Design steps for a minibinder against a ribosomal subunit interface protein

The target is the ribosomal subunit interface protein from Planctomycetia, or possibly one domain of it.

Target sequence: MNITGLRKVSEMRIQIVEDGVSLKSAQREFVERRLLFAFNRFDERIRQIMVSFSDVNGPRGGPGLQCRLNVSVAGCNDLLVTSEGETLEAVAAECAARGSRNLARRLVRRRAGRRDGSAAATSVRGR

Starting binder sequence: EEELEKIAKYYEELARKDLLLAGTPESEKLLKKPPLYVKIEKLKKGKVKVIAPEYGEIVFELEN

This is the structural model for those sequences.
Amino acid sequence: MNITGLRKVSEMRIQIVEDGVSLKSAQREFVERRLLFAFNRFDERIRQIMVSFSDVNGPRGGPGLQCRLNVSVAGCNDLLVTSEGETLEAVAAECAARGSRNLARRLVRRRAGRRDGSAAATSVRGR
Amino acid sequence: EEELEKIAKYYEELARKDLLLAGTPESEKLLKKPPLYVKIEKLKKGKVKVIAPEYGEIVFELEN
């Protein structure tokens, strides 16, 4: 054990929404930590992160939980990721991992090889 | 510094615990490939960046 005296500096706003499920304190900490790890490097571009958890199984079988991740990105459309699974930790981790990879690809494409990507809209665009 | 190494080990253990709790195929891959490790990068104004390669990073402020 060490006392680090660390305080979060990132002002990313993570909003956890419980839609028919209740998260325990440890589960909220897991979600916040996982999302911070996944998205903190994009802090300058992220306005907020909303993550919601719902019970989609009802009285039947199948995956019992859904995680919906909405990342509000400055200058871009929102990033939306959905995952379903049996545990809160699994669906949250999957959303975070998929979301951060998708956002990274989006931002790299915009910086490094920025192009008007609508060539499919008209095949006769001039140069 | 010794405090930074303790912080790095603390977050390494925490990330490993989180990966075990998640139990997803991706989490299992992160645990098995190169051993998950965490490093600390000092920043200006008493801030530190905790980096877990391929898993993520967080910026914290050192209190005191």
């Amino acid at each position: 054990m060490n006392i680090t005296g660390l305080r979060k500096v990132s002002e990313m706003r993570i909003q956890i929404v419980e839609d028919g499920v209740s998260l325990k304190s440890a589960q909220r900490e897991f979600v916040e930590r996982r999302l911070l790890f996944a998205f903190n490097r994009f802090d300058e571009r992220i306005r907020q992160i909303m993550v919601s958890f719902s019970d989609v199984n009802g009285p039947r079988g199948g995956p019992g939980l859904q995680c919906r991740l909405n990342v509000s990105v400055a200058g871009c459309n929102d990033l939306l990721v959905t995952s379903e699974g049996e545990t809160l930790e699994a669906v949250a981790a999957e959303c975070a991992a998929r979301g951060s990879r998708n956002l990274a690809r989006r931002l790299v494409r915009r910086r490094a090889g920025r192009r008007d990507g609508s060539a499919a809209a008209t095949s006769v665009r001039g140069r | 510094e010794e405090e930074l190494e303790k912080i790095a080990k603390y977050y390494e253990e925490l990330a490993r615990k989180d990966l075990l709790l998640a139990g997803t195929p991706e989490s299992e891959k992160l645990l098995k490939k190169p051993p998950l490790y965490v490093k600390i990068e000092k920043l200006k104004k008493g801030k530190v960046k905790v980096i877990a390669p391929e898993y993520g990073e967080i910026v914290f402020e050192l209190e005191n």

All structures and changes in binding described here are computed predictions, not measurements.

Step 1 changes the starting binder, the first reference, from L to D at position 14 and from L to P at position 62. Predicted affinity falls sharply. In the reference, binder L14 in helix 1 rests against target R33, and binder L62 in strand 3 against target L6. The variant cannot be placed reliably on the target. Proline lacks a backbone NH and fits strands poorly, which makes it a plausible cause, but the effects of the two changes cannot be separated. Neither is kept.

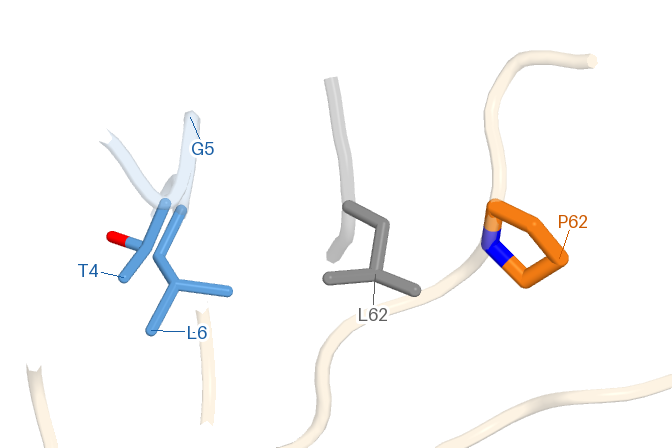
L to P at position 62, overlaid on the reference pose near target T4, G5 and L6, with the old side chain in gray, the new one in orange and target residues in blue. The close-ups each come from a single predicted structure, whose polar contacts are dashed; the text counts only contacts that most of the models share.

Step 2 changes F to E at position 60, in strand 3. Predicted affinity stays about level, and the reference stands. The phenylalanine lies against target L6, R7 and K8, whereas the glutamate touches only L6. The binder also shifts, and its V59 loses backbone hydrogen bonds to target V9 and N40. The contacts do not explain why these losses cost so little.

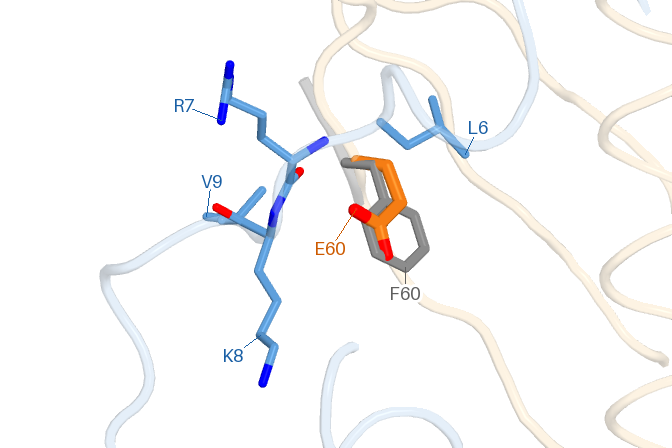
F to E at position 60, with the old binder overlaid on the new pose, beside target L6, R7, K8 and V9.

Step 3 combines P to G at position 34 with I to A at position 58. The pair is computed to be favorable and enters the reference. Binder position 34 is in a loop and has no lasting target contact before or after. In strand 3, the alanine keeps the isoleucine's contacts with target L36 and F37 and adds N40. Binder F60 now reaches target L36 and F37, and binder Y10 meets target T4, although binder V59 loses its backbone hydrogen bond with target V9. A smaller side chain may let the strand settle closer, though the glycine could also contribute.

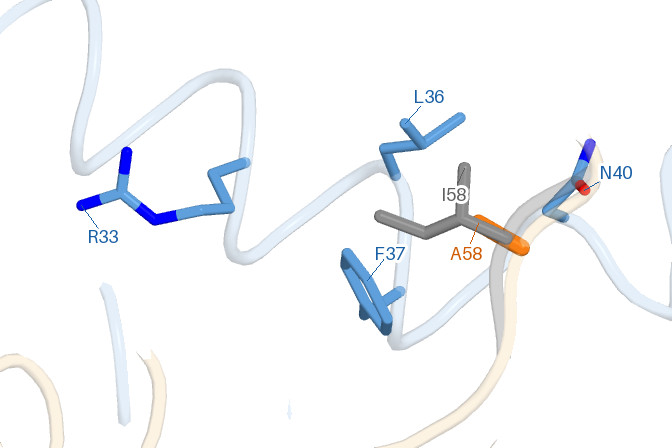
I to A at position 58, with target R33, L36, F37 and N40.

Step 4 brings I to L at position 7, A to F at position 58 and E to T at position 63. Together they are expected to hurt badly, and they are dropped. In the reference, binder I7 in helix 1 touches target T4 and L6. Binder E63, in the terminal loop, hydrogen bonds to target N2 and the backbone of G5. No dependable complex emerges for the variant. A phenyl ring at position 58 may crowd target L36 and F37, but the other changes could share the blame.

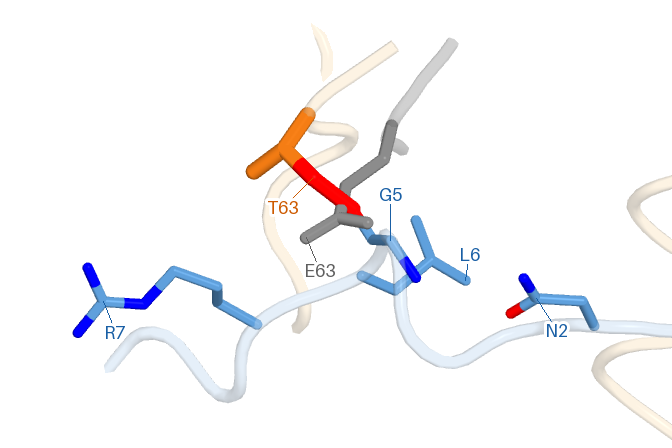
E to T at position 63, with target N2, G5, L6 and R7.

Step 5 changes V to Y at position 50, L to T at position 62 and E to W at position 63. The set is computed to be strongly unfavorable and is not kept. Beforehand, binder V50 in strand 2 touches target F37, binder L62 touches target L6, and binder E63 runs along target G5 to R7. The variant's placement is uncertain. Added bulk at positions 50 and 63, or a less hydrophobic partner for target L6, could each disturb the fit.

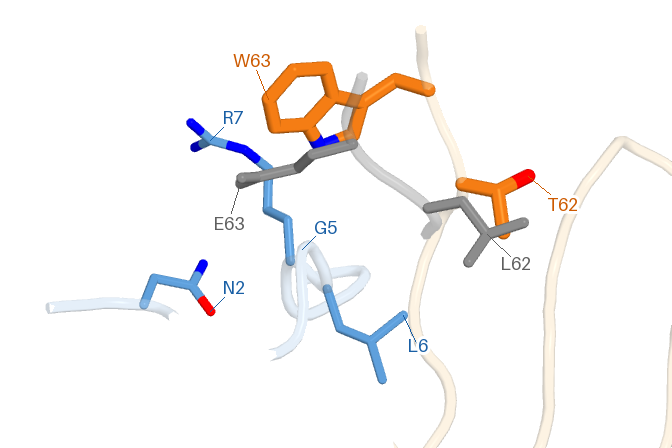
E to W at position 63 and L to T at position 62, overlaid on the reference pose near target N2, G5, L6 and R7.

Step 6 pairs L to I at position 30 with A to I at position 58. Predicted affinity falls, so the reference holds. Binder position 30, in helix 2, has no persistent target contact in either form. The restored isoleucine at 58 still touches target L36, F37 and N40, but binder Y10, V48 and F60 lose contact with target T4, L6 and L36, respectively. This partly reverses step 3 while the glycine remains, suggesting that the alanine's small size matters, although position 30 changes too.

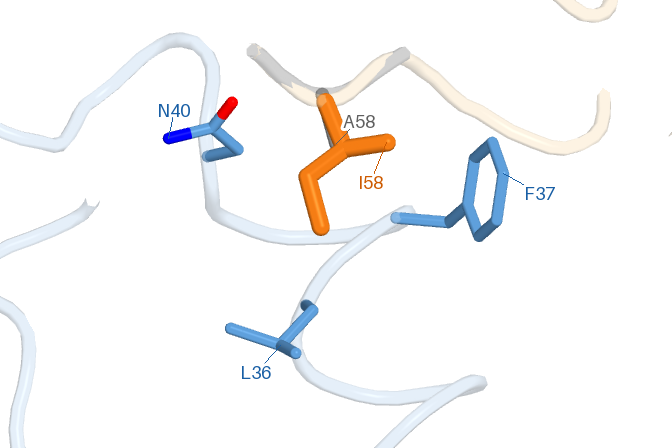
A to I at position 58, with target L36, F37 and N40.

Step 7 changes E to Q at position 1. This is expected to help, and the variant becomes the reference. The change removes a negative charge from the binder's N-terminal residue. Neither side chain engages the target steadily, so the contacts offer no explanation for the gain.

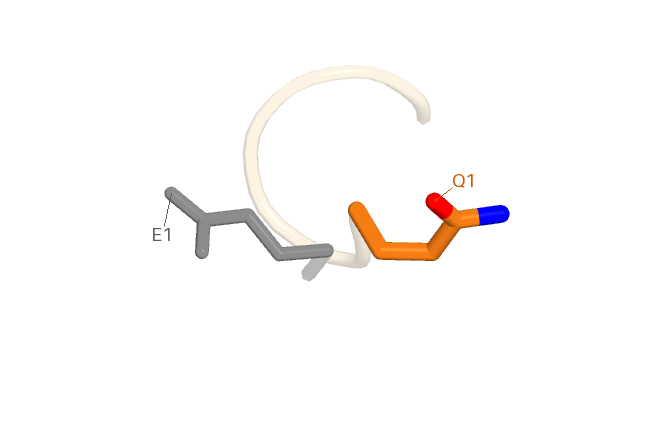
E to Q at position 1, with no target residue close enough to draw.

Step 8 makes I to S at position 7, A to V at position 58 and E to S at position 61. The combination is computed to be unfavorable and is set aside. Binder position 7 trades target L6 for T4. In strand 3, serine 61 keeps the backbone hydrogen bond to target R7 but loses the glutamate's salt bridge to it and the contact with target V9. Valine 58 keeps the alanine's partners, yet binder F60 leaves target L36 and F37. Both the lost charge pair and the larger residue at 58 may contribute.

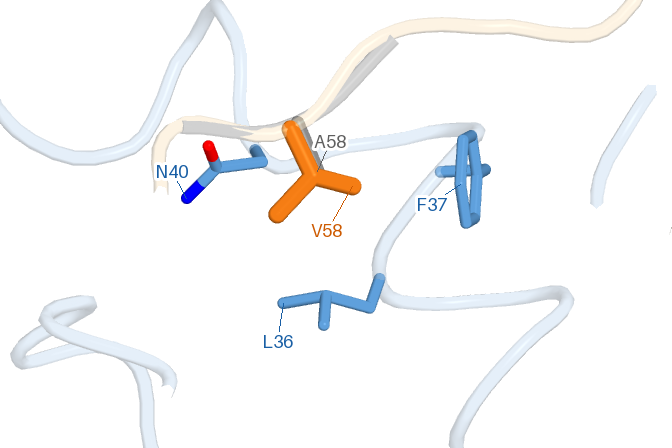
A to V at position 58, with target L36, F37 and N40.

Step 9 changes D to Q at position 18, in helix 1. Predicted affinity falls steeply, and the aspartate stays. It lies against target F30 and forms a salt bridge with target R33, while the glutamine variant has no reliable bound arrangement. Glutamine can hydrogen bond but is neutral, so this lone change suggests that the charge pairing is important.

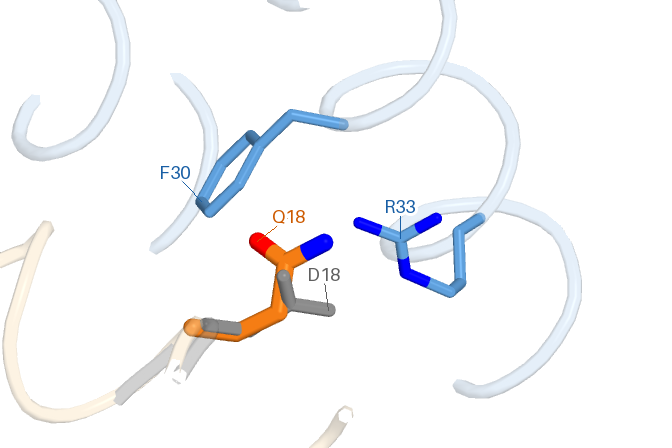
D to Q at position 18, overlaid on the reference pose near target F30 and R33.

Step 10 changes Y to P at position 11 and L to Y at position 21, both in helix 1. The pair is expected to hurt greatly and is discarded. In the reference, binder Y11 contacts target L6 and F37, and binder L21 contacts target F30 and E89. The new complex is too uncertain to interpret. Proline removes an aromatic contact and probably disrupts the helix, so the tyrosine at 21 cannot be judged separately.

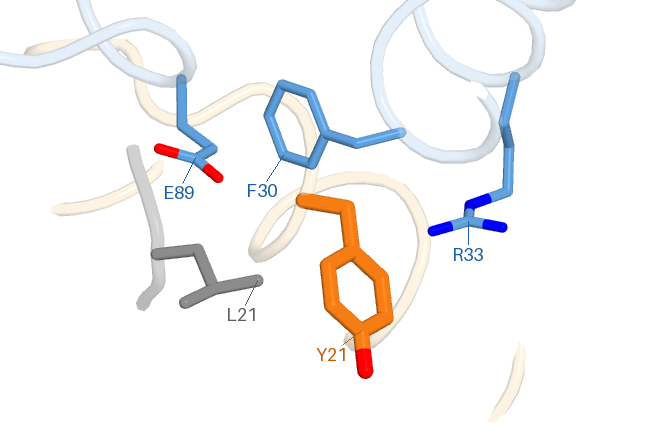
L to Y at position 21, overlaid on the reference pose near target F30, R33 and E89.

Step 11 joins Y to H at position 10 with Y to E at position 55. Predicted affinity falls, and neither carries forward. In helix 1, the histidine keeps the contact with target T4. In strand 3, the glutamate still touches target R34 and F37, replacing the tyrosine's backbone hydrogen bond to R34 with a salt bridge and adding a backbone bond to target A38. Binder A52 also reaches target F37. These apparent gains do not account for the outcome. Perhaps an aromatic ring covers this surface better than a carboxylate, which is costly to strip of water.

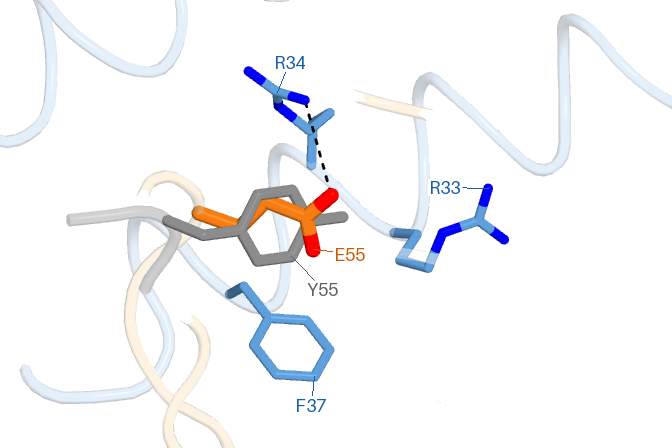
Y to E at position 55, with target R33, R34 and F37.

Step 12 changes E to R at position 12 and A to I at position 52. Predicted affinity rises, and both join the reference. Binder position 12, in helix 1, has no stable target contact with either charge. In strand 2, the isoleucine just grazes target F37, where the alanine has no lasting contact. Extra hydrophobic surface near that ring may help, but the contact is faint and the charge reversal could matter as well.

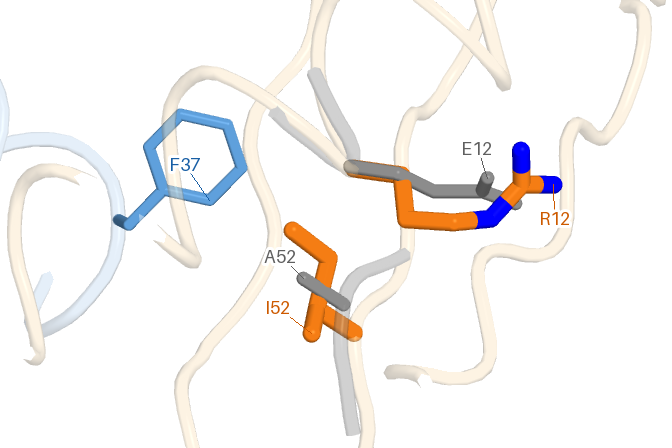
A to I at position 52 and E to R at position 12, with target F37.

Step 13 changes E to W at position 26, in helix 2. The change is computed to be roughly neutral and is not adopted. The glutamate's salt bridge with target R101 gives way to tryptophan packing against target R34 and A93, and binder E61 loses its salt bridge with target R7. The new packing may offset the lost charge pairs.

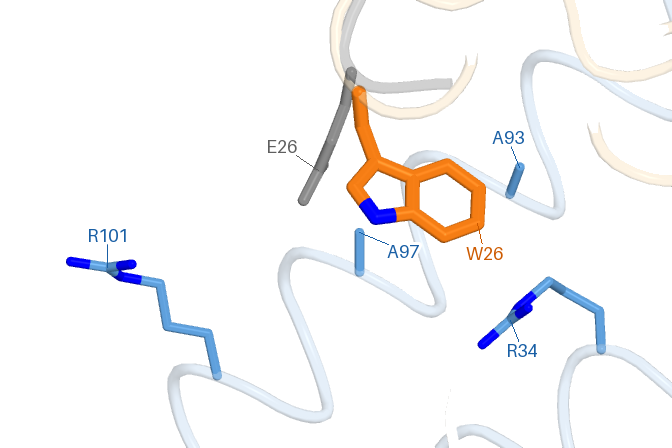
E to W at position 26, with target R34, A93, A97 and R101.

Step 14 changes D to E at position 18. Predicted affinity is essentially unchanged, so the reference keeps aspartate. Glutamate preserves the contact with target F30 and the salt bridge with target R33, and its longer chain also lies along that arginine. Glutamate and glutamine are similar in size, so the contrast with step 9 points to charge as the feature that matters.

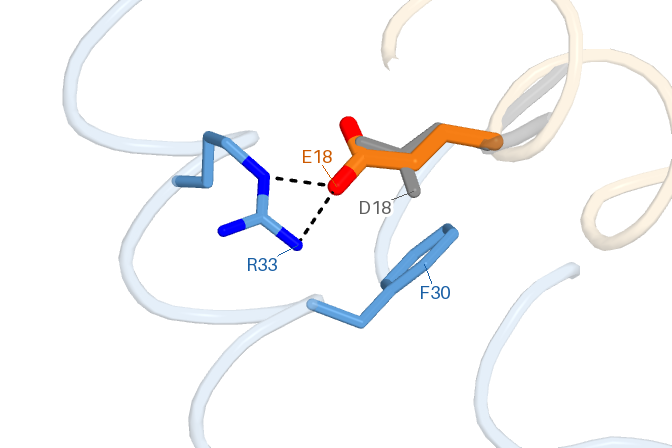
D to E at position 18, with target F30 and R33.

Step 15 combines Y to D at position 10 with Y to K at position 55. The pair is computed to be highly unfavorable and is dropped. In the reference, binder Y10 touches target M1 and T4, while binder Y55 covers target R34 and F37. The variant finds no trustworthy position on the target. Both rings are gone, and the lysine would bring positive charge near target R34. Either could weaken the modelled interface.

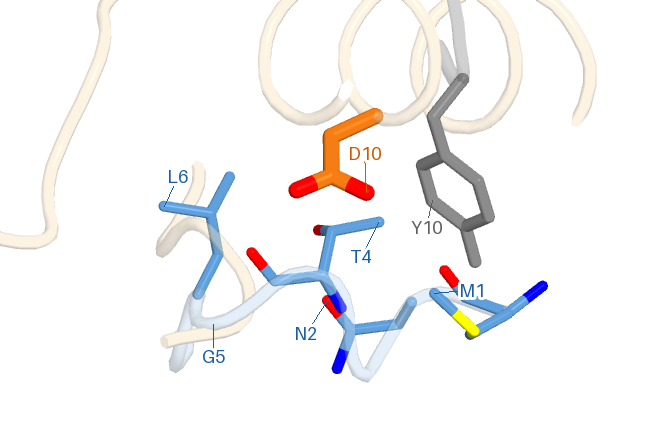
Y to D at position 10, overlaid on the reference pose near target M1, N2, T4, G5 and L6.

Step 16 makes L to R at position 14, Y to K at position 37 and I to V at position 40. These changes are expected to help, and all three carry forward. Like the leucine, the arginine lies against target R33, but it now puts like charges close together. Binder positions 37, in a loop, and 40, in strand 1, have no sustained target contact before or after. Binder I52 settles onto target F37, while binder Y11 loses target L6. Fuller packing on F37 may contribute, but the contacts explain the gain poorly and no single change can be credited.

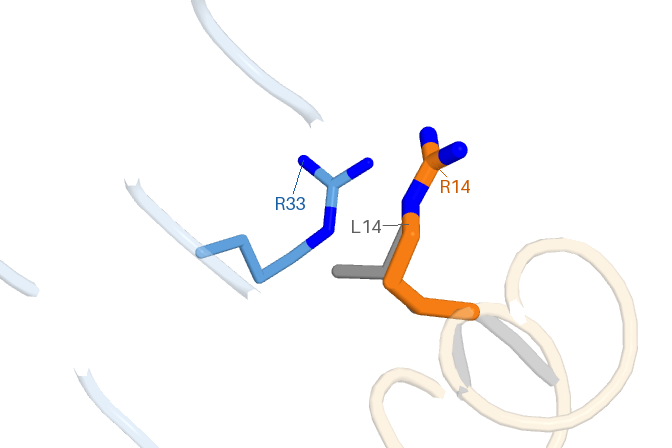
L to R at position 14, with target R33.

Step 17 changes A to V at position 22, Y to D at position 55 and A to T at position 58. Predicted affinity falls a long way, and the reference stands. In helix 1, binder A22 only brushes target F30, E89, A90 and A93, whereas the valine presses on E89 and A90 and makes a backbone hydrogen bond to target T87. The aspartate forms a salt bridge with target R34 but gives up the tyrosine's packing on R34 and F37. The threonine touches target F37 and hydrogen bonds to its backbone, but loses target L36 and N40. Binder T24, E26 and F60 also part from target A90, R101 and F37, respectively. The new polar bonds apparently cannot repay such widespread losses.

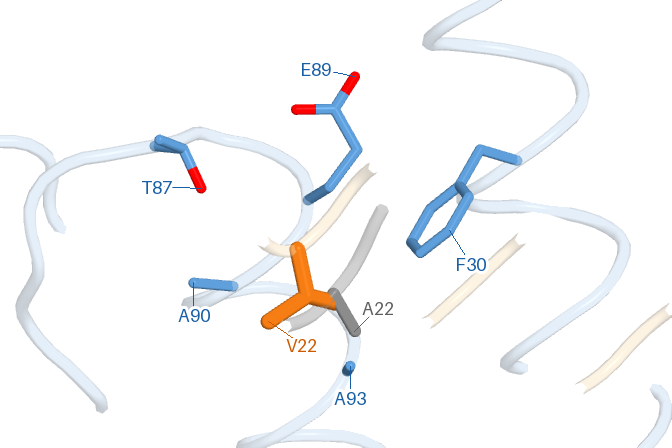
A to V at position 22, with target F30, T87, E89, A90 and A93.

Step 18 changes D to Y at position 18. This is expected to hurt severely and is not kept. The variant's bound position is unresolved. Tyrosine cannot replace the aspartate's salt bridge with target R33, and its ring may crowd target F30. The outcome fits the need for an acid inferred from steps 9 and 14.

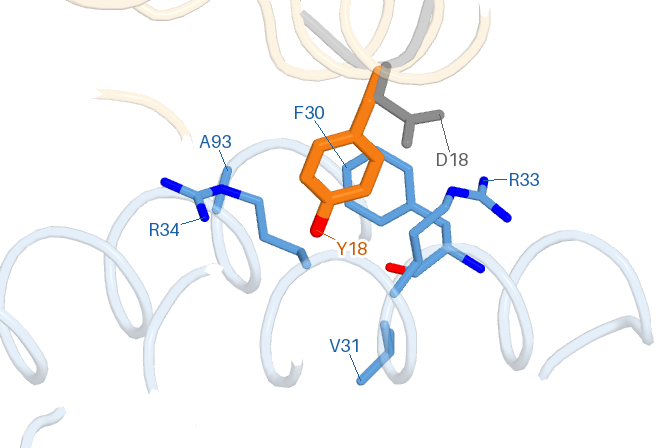
D to Y at position 18, overlaid on the reference pose near target F30, V31, R33, R34 and A93.

Step 19 changes F to N at position 60. The change is computed to be very unfavorable, and phenylalanine stays. Its ring spans target L6, R7, K8, L36 and F37, while the asparagine variant yields no credible complex. Lost hydrophobic packing is only a partial explanation, since glutamate is tolerated here in step 2. That step precedes the ring's contacts with target L36 and F37, so the position may have grown more important. Alternatively, glutamate's charge may offer compensation near target R7 and K8 that asparagine cannot.

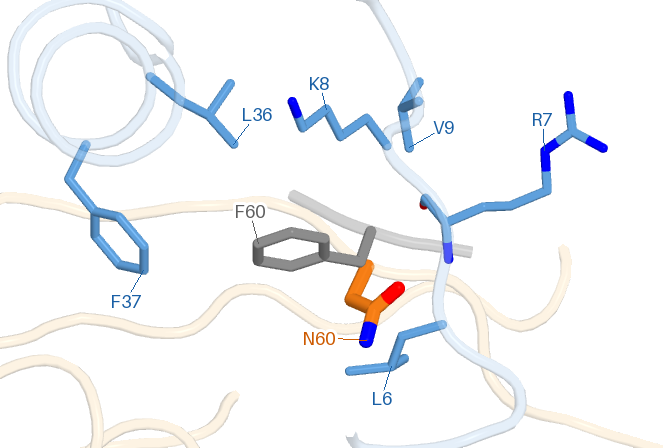
F to N at position 60, overlaid on the reference pose near target L6, R7, K8, V9, L36 and F37.

The best design is the reference set in step 16. It carries E to Q at position 1, E to R at 12, L to R at 14, P to G at 34, Y to K at 37, I to V at 40, A to I at 52 and I to A at 58. Its predicted binding is far better than that of the starting binder, and its interface is modelled with confidence.

Final binder sequence: QEELEKIAKYYRERARKDLLLAGTPESEKLLKKGPLKVKVEKLKKGKVKVIIPEYGEAVFELEN

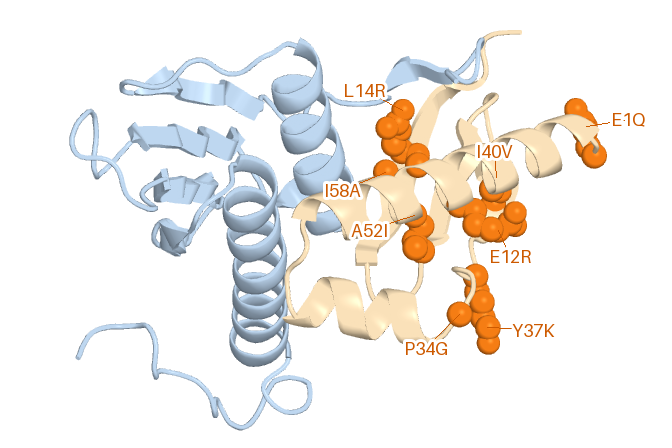
The whole final complex, with the target in pale blue, the binder in pale orange and side chains that differ from the start as orange spheres.

Against this target, the predictions favor a binder strand, here positions 55 to 63 including the start of the terminal loop, whose backbone hydrogen bonds to target G5, R7, R34, F37 and N40. Along it, they favor tyrosine at 55 over target R34 and F37, a small residue such as alanine at 58, and phenylalanine at 60 bridging the target's N-terminal strand and the helix bearing L36 and F37. In the best design, hydrophobic side chains complete this surface: binder Y11, V50 and I52 meet target F37, and binder I7 and L62 meet target L6.

On helix 1, the clearest predicted preference is an acid at position 18, either aspartate or glutamate, facing target R33, with binder L21 nearby on target F30. Binder position 26 is more permissive, accepting glutamate or tryptophan. Single changes argue against neutral residues at 18 and asparagine at 60. Less certainly, because they come only in combinations, the predictions also disfavor larger residues at 58, charged residues in place of the tyrosine at 55, and proline within the contacting helix or strand.